Fitting a nanobody to the helices of gp17

How can a binder cover an oily patch of protein while accommodating the charged side chains at its edge? That is the challenge on gp17, a tail completion protein from Pigmentiphaga litoralis, where a largely helical site sets phenylalanine, leucine and valine beside aspartate, glutamate and arginine. All structures and binding outcomes here come from computer prediction rather than measurement.

The target sequence, possibly a single domain: MTIEKDILTTLTAGLGAFVGDRVFVDGAPAGTQTPYVVFTQVGGATFGFLESKAPDKKNGRFQVNAWADTRLAVAPIGRLIEDVLVESPALRATVLTGVSSANNDGVDLHGTQQDFSIWFAS

The starting nanobody: QVQLVESGGGLVQPGGSLRLSCVDSRSSSDPSITNWYRQAPGKERELVAALSHGGLTNYADSVKGRFTISRDNAKNTVYLQMRDLKPEDTAVYYCNLILFSSSGGSPWGQGTQVTVSS

Co-folded model of the target and the binder:
């Protein structure tokens, strides 16, 4: 089980009533119906030295975006993402940034962006 | 333990109204989603309406504009107000709670029967 699958499962379970199965790693397919959620690893994961053992856990910085047709539609989804990830017993994500607005270049979509720290087994 | 009790179903004529109630016996304000599902005979349960603790709502396309989900926090009750009822709305209606701090929803209850018949 990869950390991406765990995040996908957690977000889908928590957000499914609002976004269906439209939760994506790294990017959504062209033409994806709004609202939808995308997450990607943007940093983190400090390796230990190889001479003794691999680290038992890694840290990843994950950026999570929600996209919708209006600011009023997307803002509450962004807040729900935080609650889903922070409250998850499997992830216990730590918030690294506040929820902020995001824009999608060349498309009239409104987005949220928030970064999380998540520890996972290597 | 989460205990949800559905009520408010009955027999109505097409075009009629009913208000379903979902009573949540817990007193926690933990982040959650309350969902209403329905299941017609021989069909899978389908999501009808959802309400997050922060007030976000969503509805199945088949009920948009006719059904309204709401919450009365003082009574720990979530309502499904159904208007302009149609024969295809006939089903057993269930409420279900998803707590983000646990890995599952509430157990399914017995539901409340809604029958729309002329």
């Amino acid at each position: 089980m990869t950390i991406e699958k765990d995040i996908l499962t957690t977000l889908t379970a928590g957000l499914g009533a609002f976004v269906g199965d439209r939760v994506f790693v790294d990017g959504a397919p062209a033409g994806t119906q709004t609202p939808y959620v995308v997450f990607t690893q943007v940093g983190g994961a400090t390796f230990g030295f190889l001479e003794s053992k691999a680290p038992d856990k890694k840290n990843g910085r994950f950026q999570v975006n929600a996209w919708a047709d209006t600011r009023l539609a997307v803002a509450p989804i962004g807040r729900l993402i935080e609650d889903v990830l922070v409250e998850s017993p499997a992830l216990r994500a730590t918030v690294l940034t506040g929820v902020s607005s995001a824009n999608n270049d060349g498309v009239d979509l409104h987005g949220t962006q928030q970064d999380f720290s998540i520890w996972f087994a290597s | 333990q989460v205990q949800l009790v559905e009520s408010g179903g009955g027999l109505v004529q097409p075009g009629g109204s009913l208000r379903l109630s979902c009573v949540d016996s817990r007193s926690s304000s933990d982040p959650s989603i309350t969902n209403w599902y329905r299941q017609a005979p021989g069909k899978e349960r389908e999501l009808v309406a959802a309400l997050s603790h922060g007030g976000l709502t969503n509805y199945a396309d088949s009920v948009k504009g006719r059904f309204t989900i709401s919450r009365d926090n003082a009574k720990n009750t979530v309502y499904l107000q159904m208007r302009d009822l149609k024969p295809e709305d006939t089903a057993v209606y269930y409420c279900n709670l998803i707590l983000f701090s646990s890995s599952g929803g509430s157990p399914w209850g017995q539901g409340t029967q809604v029958t729309v018949s002329s």

Numbering runs sequentially along each chain, without an antibody scheme. Every substitution is in the nanobody, and each mutant is built on and compared with the best design so far, called the incumbent.

Problem 1. Leu51, in CDR2, only grazes target Phe18. What does L51F do?

Solution. It is expected to hurt, and the model cannot place the mutant reliably. Position 51 usually faces into a nanobody's core, so a ring here may disturb the loop's support.

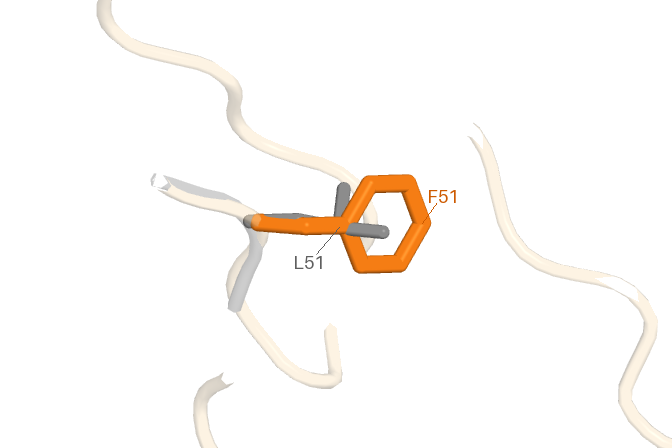
L51F overlaid on the earlier pose, with no target residue near enough to draw; close-ups show old side chains gray, new ones orange and target residues blue. Only one of the repeated predictions is pictured each time, with dashes for its possible hydrogen bonds; the discussion ignores those that don't recur across predictions.

Problem 2. Ile98, in CDR3, brushes target Ala13. How does the shorter side chain of I98V fare?

Solution. This is expected to help, and the mutant becomes the incumbent. Val98 makes no lasting target contact, so the interface offers no clear explanation.

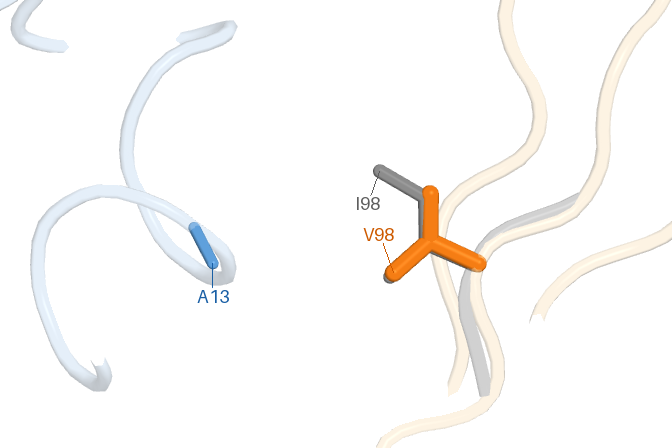
I98V near target Ala13.

Problem 3. In CDR2, Ser52 lies against target Phe18, and Leu56 against Phe18 and Pro76. What follows from S52K with L56F?

Solution. The pair is expected to hurt badly, leaving no dependable pose. Both substitutions add bulk around one target ring, so crowding is plausible, but this mutant cannot separate them.

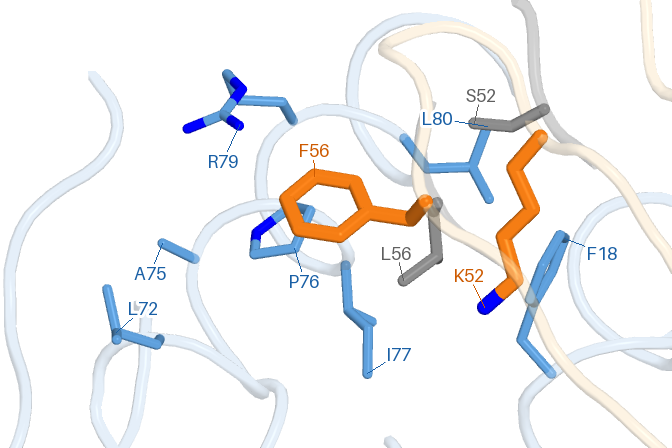
S52K and L56F overlaid on the earlier pose, near target Phe18, Pro76 and Leu80.

Problem 4. Thr57 skims target Phe18, while Phe100 in CDR3 rests on target Gly14, Leu80, Asp83, Val84 and Glu87. What about T57N with F100W?

Solution. Together they are expected to hurt severely, and the binding mode becomes uncertain. Tryptophan may be too large for that surface, though T57N could contribute.

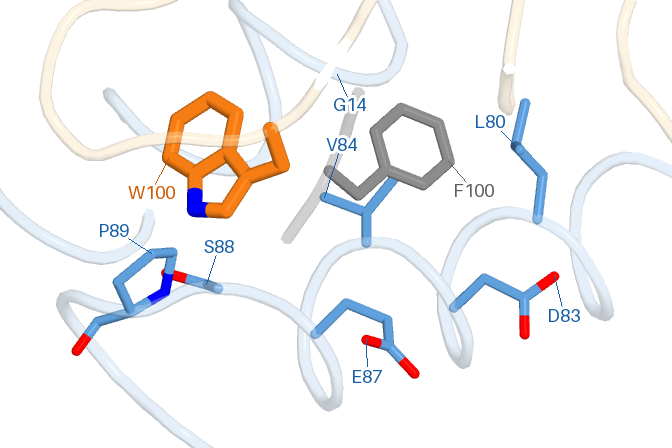
F100W overlaid on the earlier pose, among target Gly14, Leu80, Asp83, Val84 and Glu87.

Problem 5. What does L56F do alone, replacing the leucine that contacts target Phe18 and Pro76?

Solution. It is expected to hurt greatly, with no convincing complex. This substitution could account for mutant 3 by itself. A broad, rigid ring probably fits here less well than branched leucine.

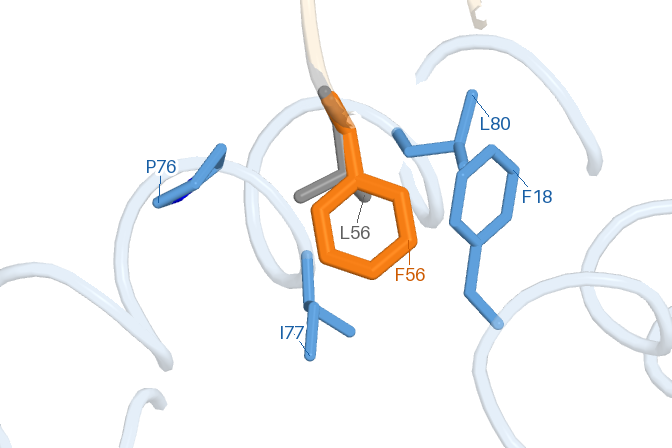
L56F overlaid on the earlier pose, near target Phe18, Pro76, Ile77 and Leu80.

Problem 6. Leu51 has only marginal contact with target Phe18. How does L51W compare?

Solution. Tryptophan is expected to hurt a great deal, and the pose is again unreliable. The larger ring fares worse than phenylalanine did, consistent with limited room beneath CDR2.

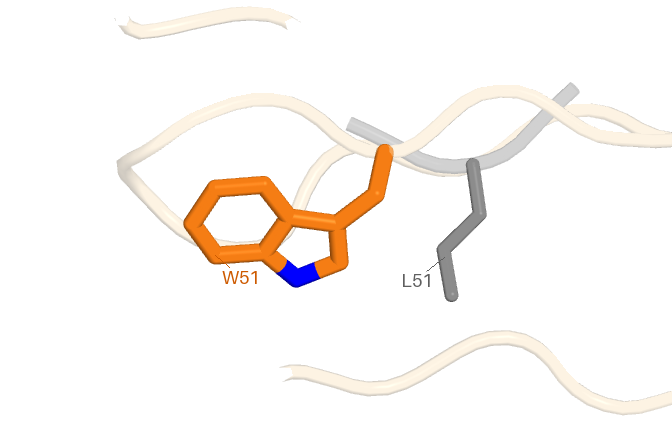
L51W, with no target residue near enough to draw.

Problem 7. Pro31, in CDR1, sits against target Asp83 and Glu87, and Leu51 grazes target Phe18. What do P31D and L51I do together?

Solution. They are expected to hurt heavily, giving no trustworthy placement. Aspartate could repel the two target acids, and isoleucine's different branching could unsettle CDR2. Either may be responsible.

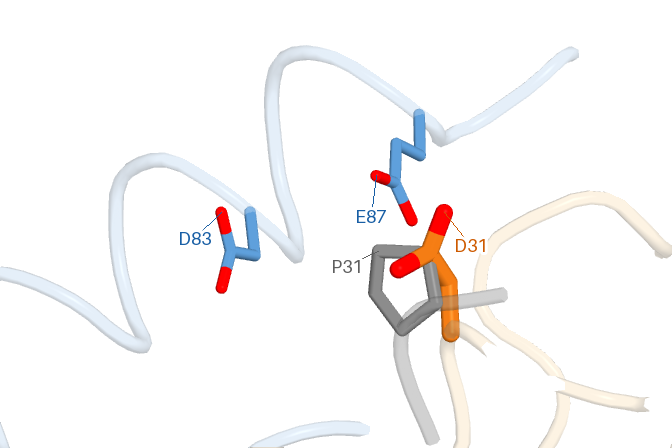
P31D beside target Asp83 and Glu87.

Problem 8. Gly54, in CDR2, has no regular contact with the target. What comes of G54R?

Solution. Arginine is expected to help, and this mutant takes over as incumbent. Arg54 forms a salt bridge with target Asp83, while binder Pro31 loses contact with that residue. Pairing a long, positive side chain with the acid likely outweighs the loss.

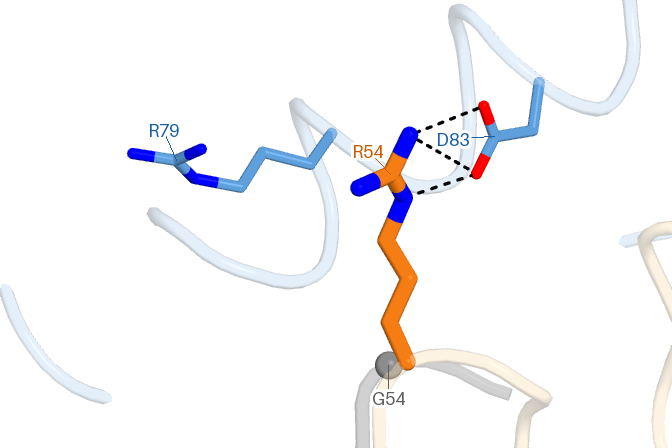
G54R near target Arg79 and Asp83.

Problem 9. Ser29, in CDR1, also lacks a consistent target contact. Does S29D matter?

Solution. It is expected to make little difference and is not kept. Asp29 likewise finds no partner, so its charge probably stays in solvent.

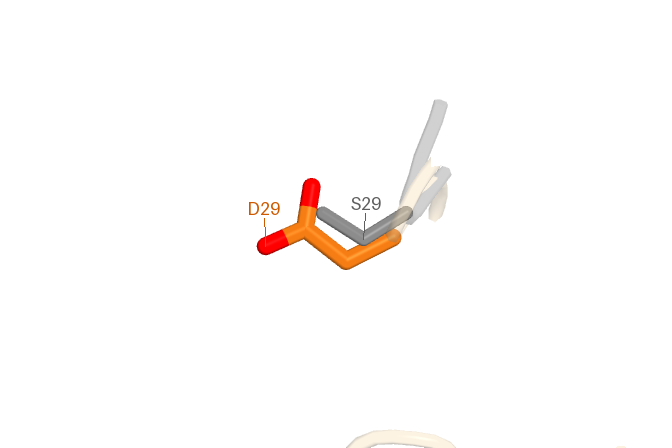
S29D, with no target residue near enough to draw.

Problem 10. Pro31 now contacts target Glu87, and Ser52 still meets target Phe18. What happens with P31N and S52N?

Solution. This combination is expected to hurt sharply, and no reliable pose emerges. Losing proline may loosen CDR1, or asparagine may fit poorly against the target ring; the effects cannot be told apart.

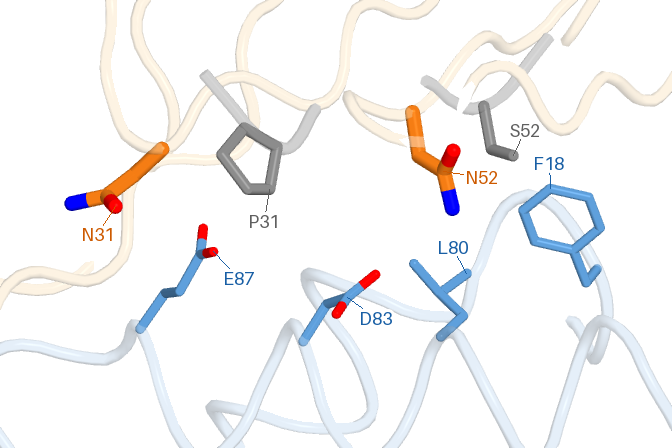
P31N and S52N near target Phe18, Leu80, Asp83 and Glu87.

Problem 11. Phe100 covers the target around Leu80 and Val84, while Ser101 brushes target Glu87 and Pro89. How do F100Y and S101H fare?

Solution. The two are expected to hurt considerably, leaving the placement unresolved. An added hydroxyl or the bulkier histidine might disrupt CDR3's fit.

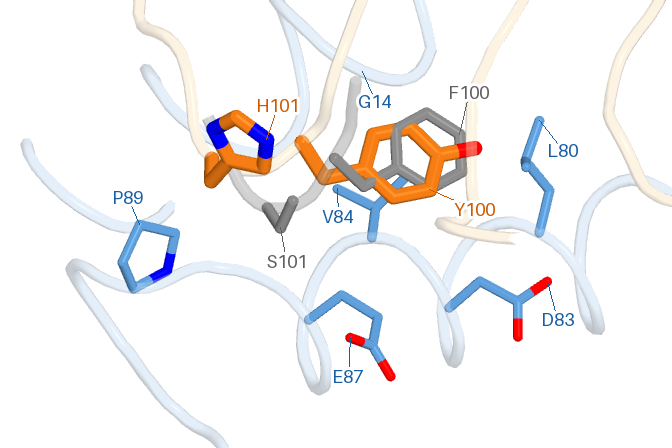
F100Y and S101H near target Leu80, Val84, Glu87 and Pro89.

Problem 12. Ser52 presses against target Phe18. What if S52G removes its side chain?

Solution. Removal is expected to hurt badly, and the model settles on no credible complex. Glycine may leave a gap and make the loop too flexible. Together with the lysine and asparagine mutants, this suggests a close fit for serine, although only glycine is tested alone.

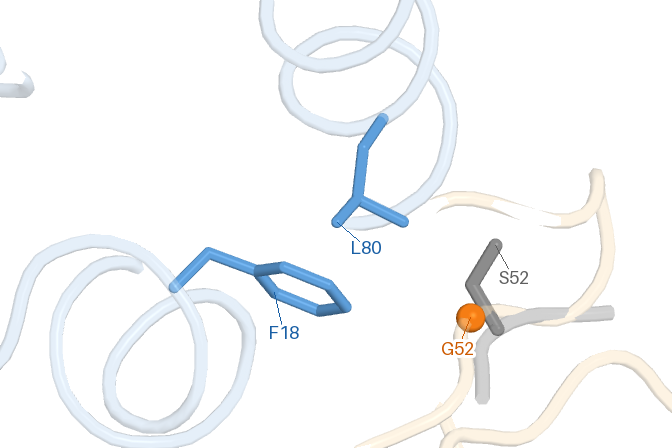
S52G near target Phe18 and Leu80.

Problem 13. Ser103, in CDR3, makes no sustained target contact. What is the effect of S103P?

Solution. No real change is expected, so the incumbent stays. Pro103 also remains clear of the target, and the loop seems to tolerate its rigidity.

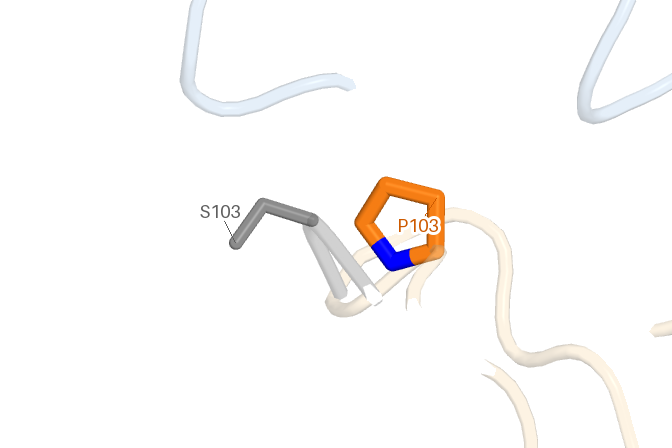
S103P, with no target residue near enough to draw.

Problem 14. Ile33, in CDR1, leans on target Phe18, while Ser103 has no steady partner. What does I33V do alongside S103P?

Solution. The pair is expected to help, and both enter the incumbent. Val33 keeps the Phe18 contact, and Pro103 just reaches target Pro89. Since S103P alone is neutral, valine is the likelier cause, perhaps through a neater fit, though it may need the proline.

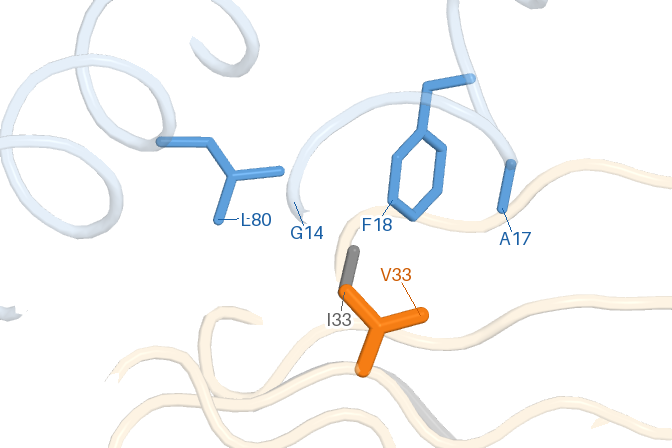
I33V near target Gly14, Ala17, Phe18 and Leu80.

Problem 15. Thr57 skims target Phe18; Asn58 lies against it and hydrogen-bonds to the backbone of target Ala17. What results from T57N with N58K?

Solution. Predicted binding is about the same, and neither is retained. Asn57 still skims Phe18, and Lys58 stays against the ring without the hydrogen bond, which therefore seems dispensable here. Tolerance of Asn57 also points toward F100W as the trouble in mutant 4.

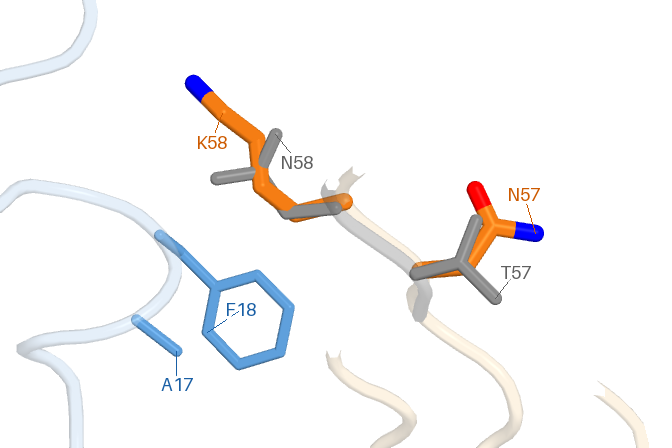
T57N and N58K beside target Ala17 and Phe18.

Problem 16. Phe100 contacts target Gly14, Leu80, Asp83, Val84 and Glu87. What does F100Y do alone?

Solution. The added hydroxyl is expected to hurt greatly. Tyr100 hydrogen-bonds to the backbone of target Gly14 but loses Leu80, which binder Arg54 now touches. The new bond apparently cannot repay the lost hydrophobic contact and the cost of stripping water from a hydroxyl.

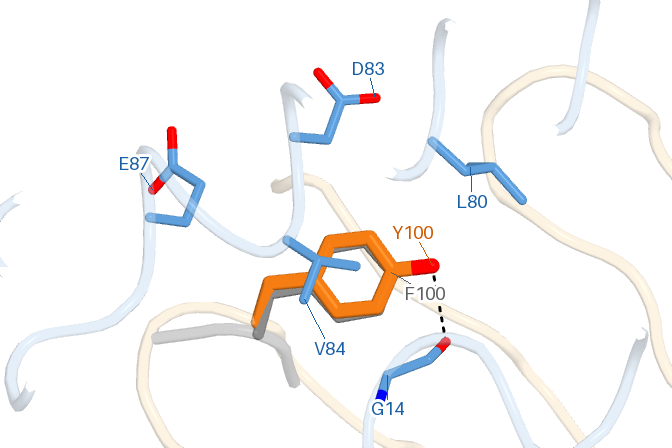
F100Y among target Gly14, Leu80, Asp83, Val84 and Glu87.

Problem 17. Leu99, next door in CDR3, has no persistent target contact. How does L99I fare?

Solution. It is expected to neither help nor hurt, and the incumbent stands. Ile99 also stays off the target, which probably explains the indifference.

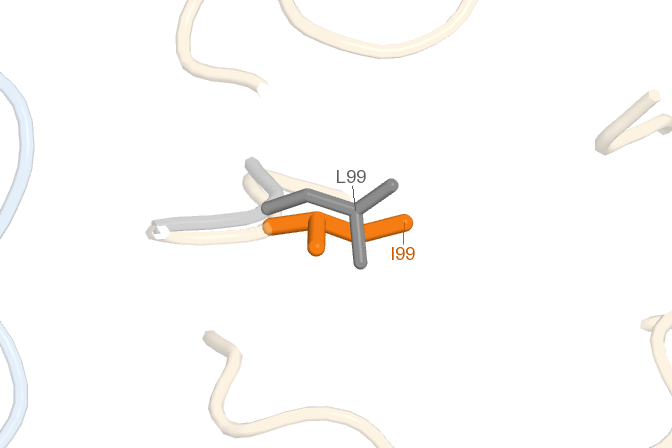
L99I, with no target residue near enough to draw.

Problem 18. Phe100 spans from target Gly14 to Leu80, Asp83, Val84 and Glu87. What does the aliphatic substitution F100L do?

Solution. Leucine is expected to hurt severely. It keeps target Asp83, Val84 and Glu87 but loses Gly14 and Leu80, while binder Arg54 picks up target Arg79. Leucine seems too short to bridge the two helices. Like tyrosine, it gives up Leu80, suggesting that this contact matters.

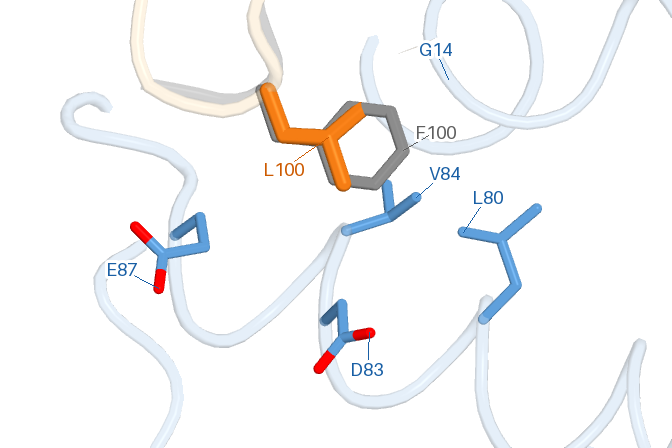
F100L among target Gly14, Leu80, Asp83, Val84 and Glu87.

The best design overall is mutant 14, carrying I33V, G54R, I98V and S103P. It is predicted to bind far better than the starting nanobody, with a confidently modelled interface.

Its sequence: QVQLVESGGGLVQPGGSLRLSCVDSRSSSDPSVTNWYRQAPGKERELVAALSHRGLTNYADSVKGRFTISRDNAKNTVYLQMRDLKPEDTAVYYCNLVLFSSPGGSPWGQGTQVTVSS

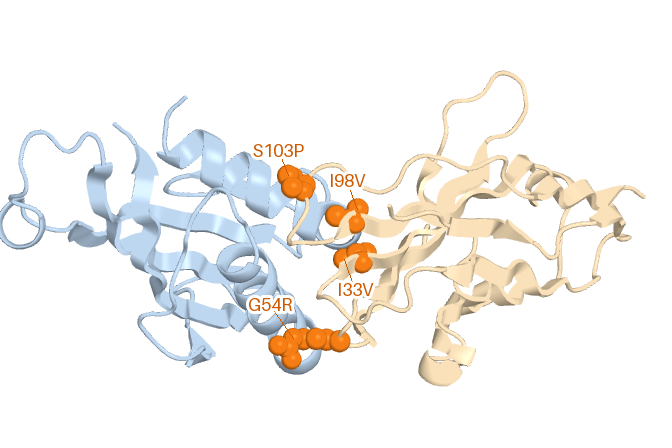
The final complex, with the target pale blue, the binder pale orange and the substituted side chains as orange spheres.

The predictions favor a close fit around target Phe18, provided by the binder's Val33, Ala50, Ser52, Leu56 and Asn58, with framework Leu47 against neighboring target Ala17. Position 33 suits a compact hydrophobic side chain, 52 a serine and 56 a leucine, while 58 appears more forgiving. At binder position 100 they favor phenylalanine, whose nonpolar ring reaches target Gly14, Leu80 and Val84. Target Asp83 is best met by a positive side chain, Arg54, joined in the final model by a hydrogen bond from binder His53.

The predictions also favor keeping the binder's Leu51, Val98 and, less certainly, Pro31 against target Glu87. They argue against aromatic rings at 51 or 56, glycine at 52, and tyrosine, leucine or probably tryptophan at 100.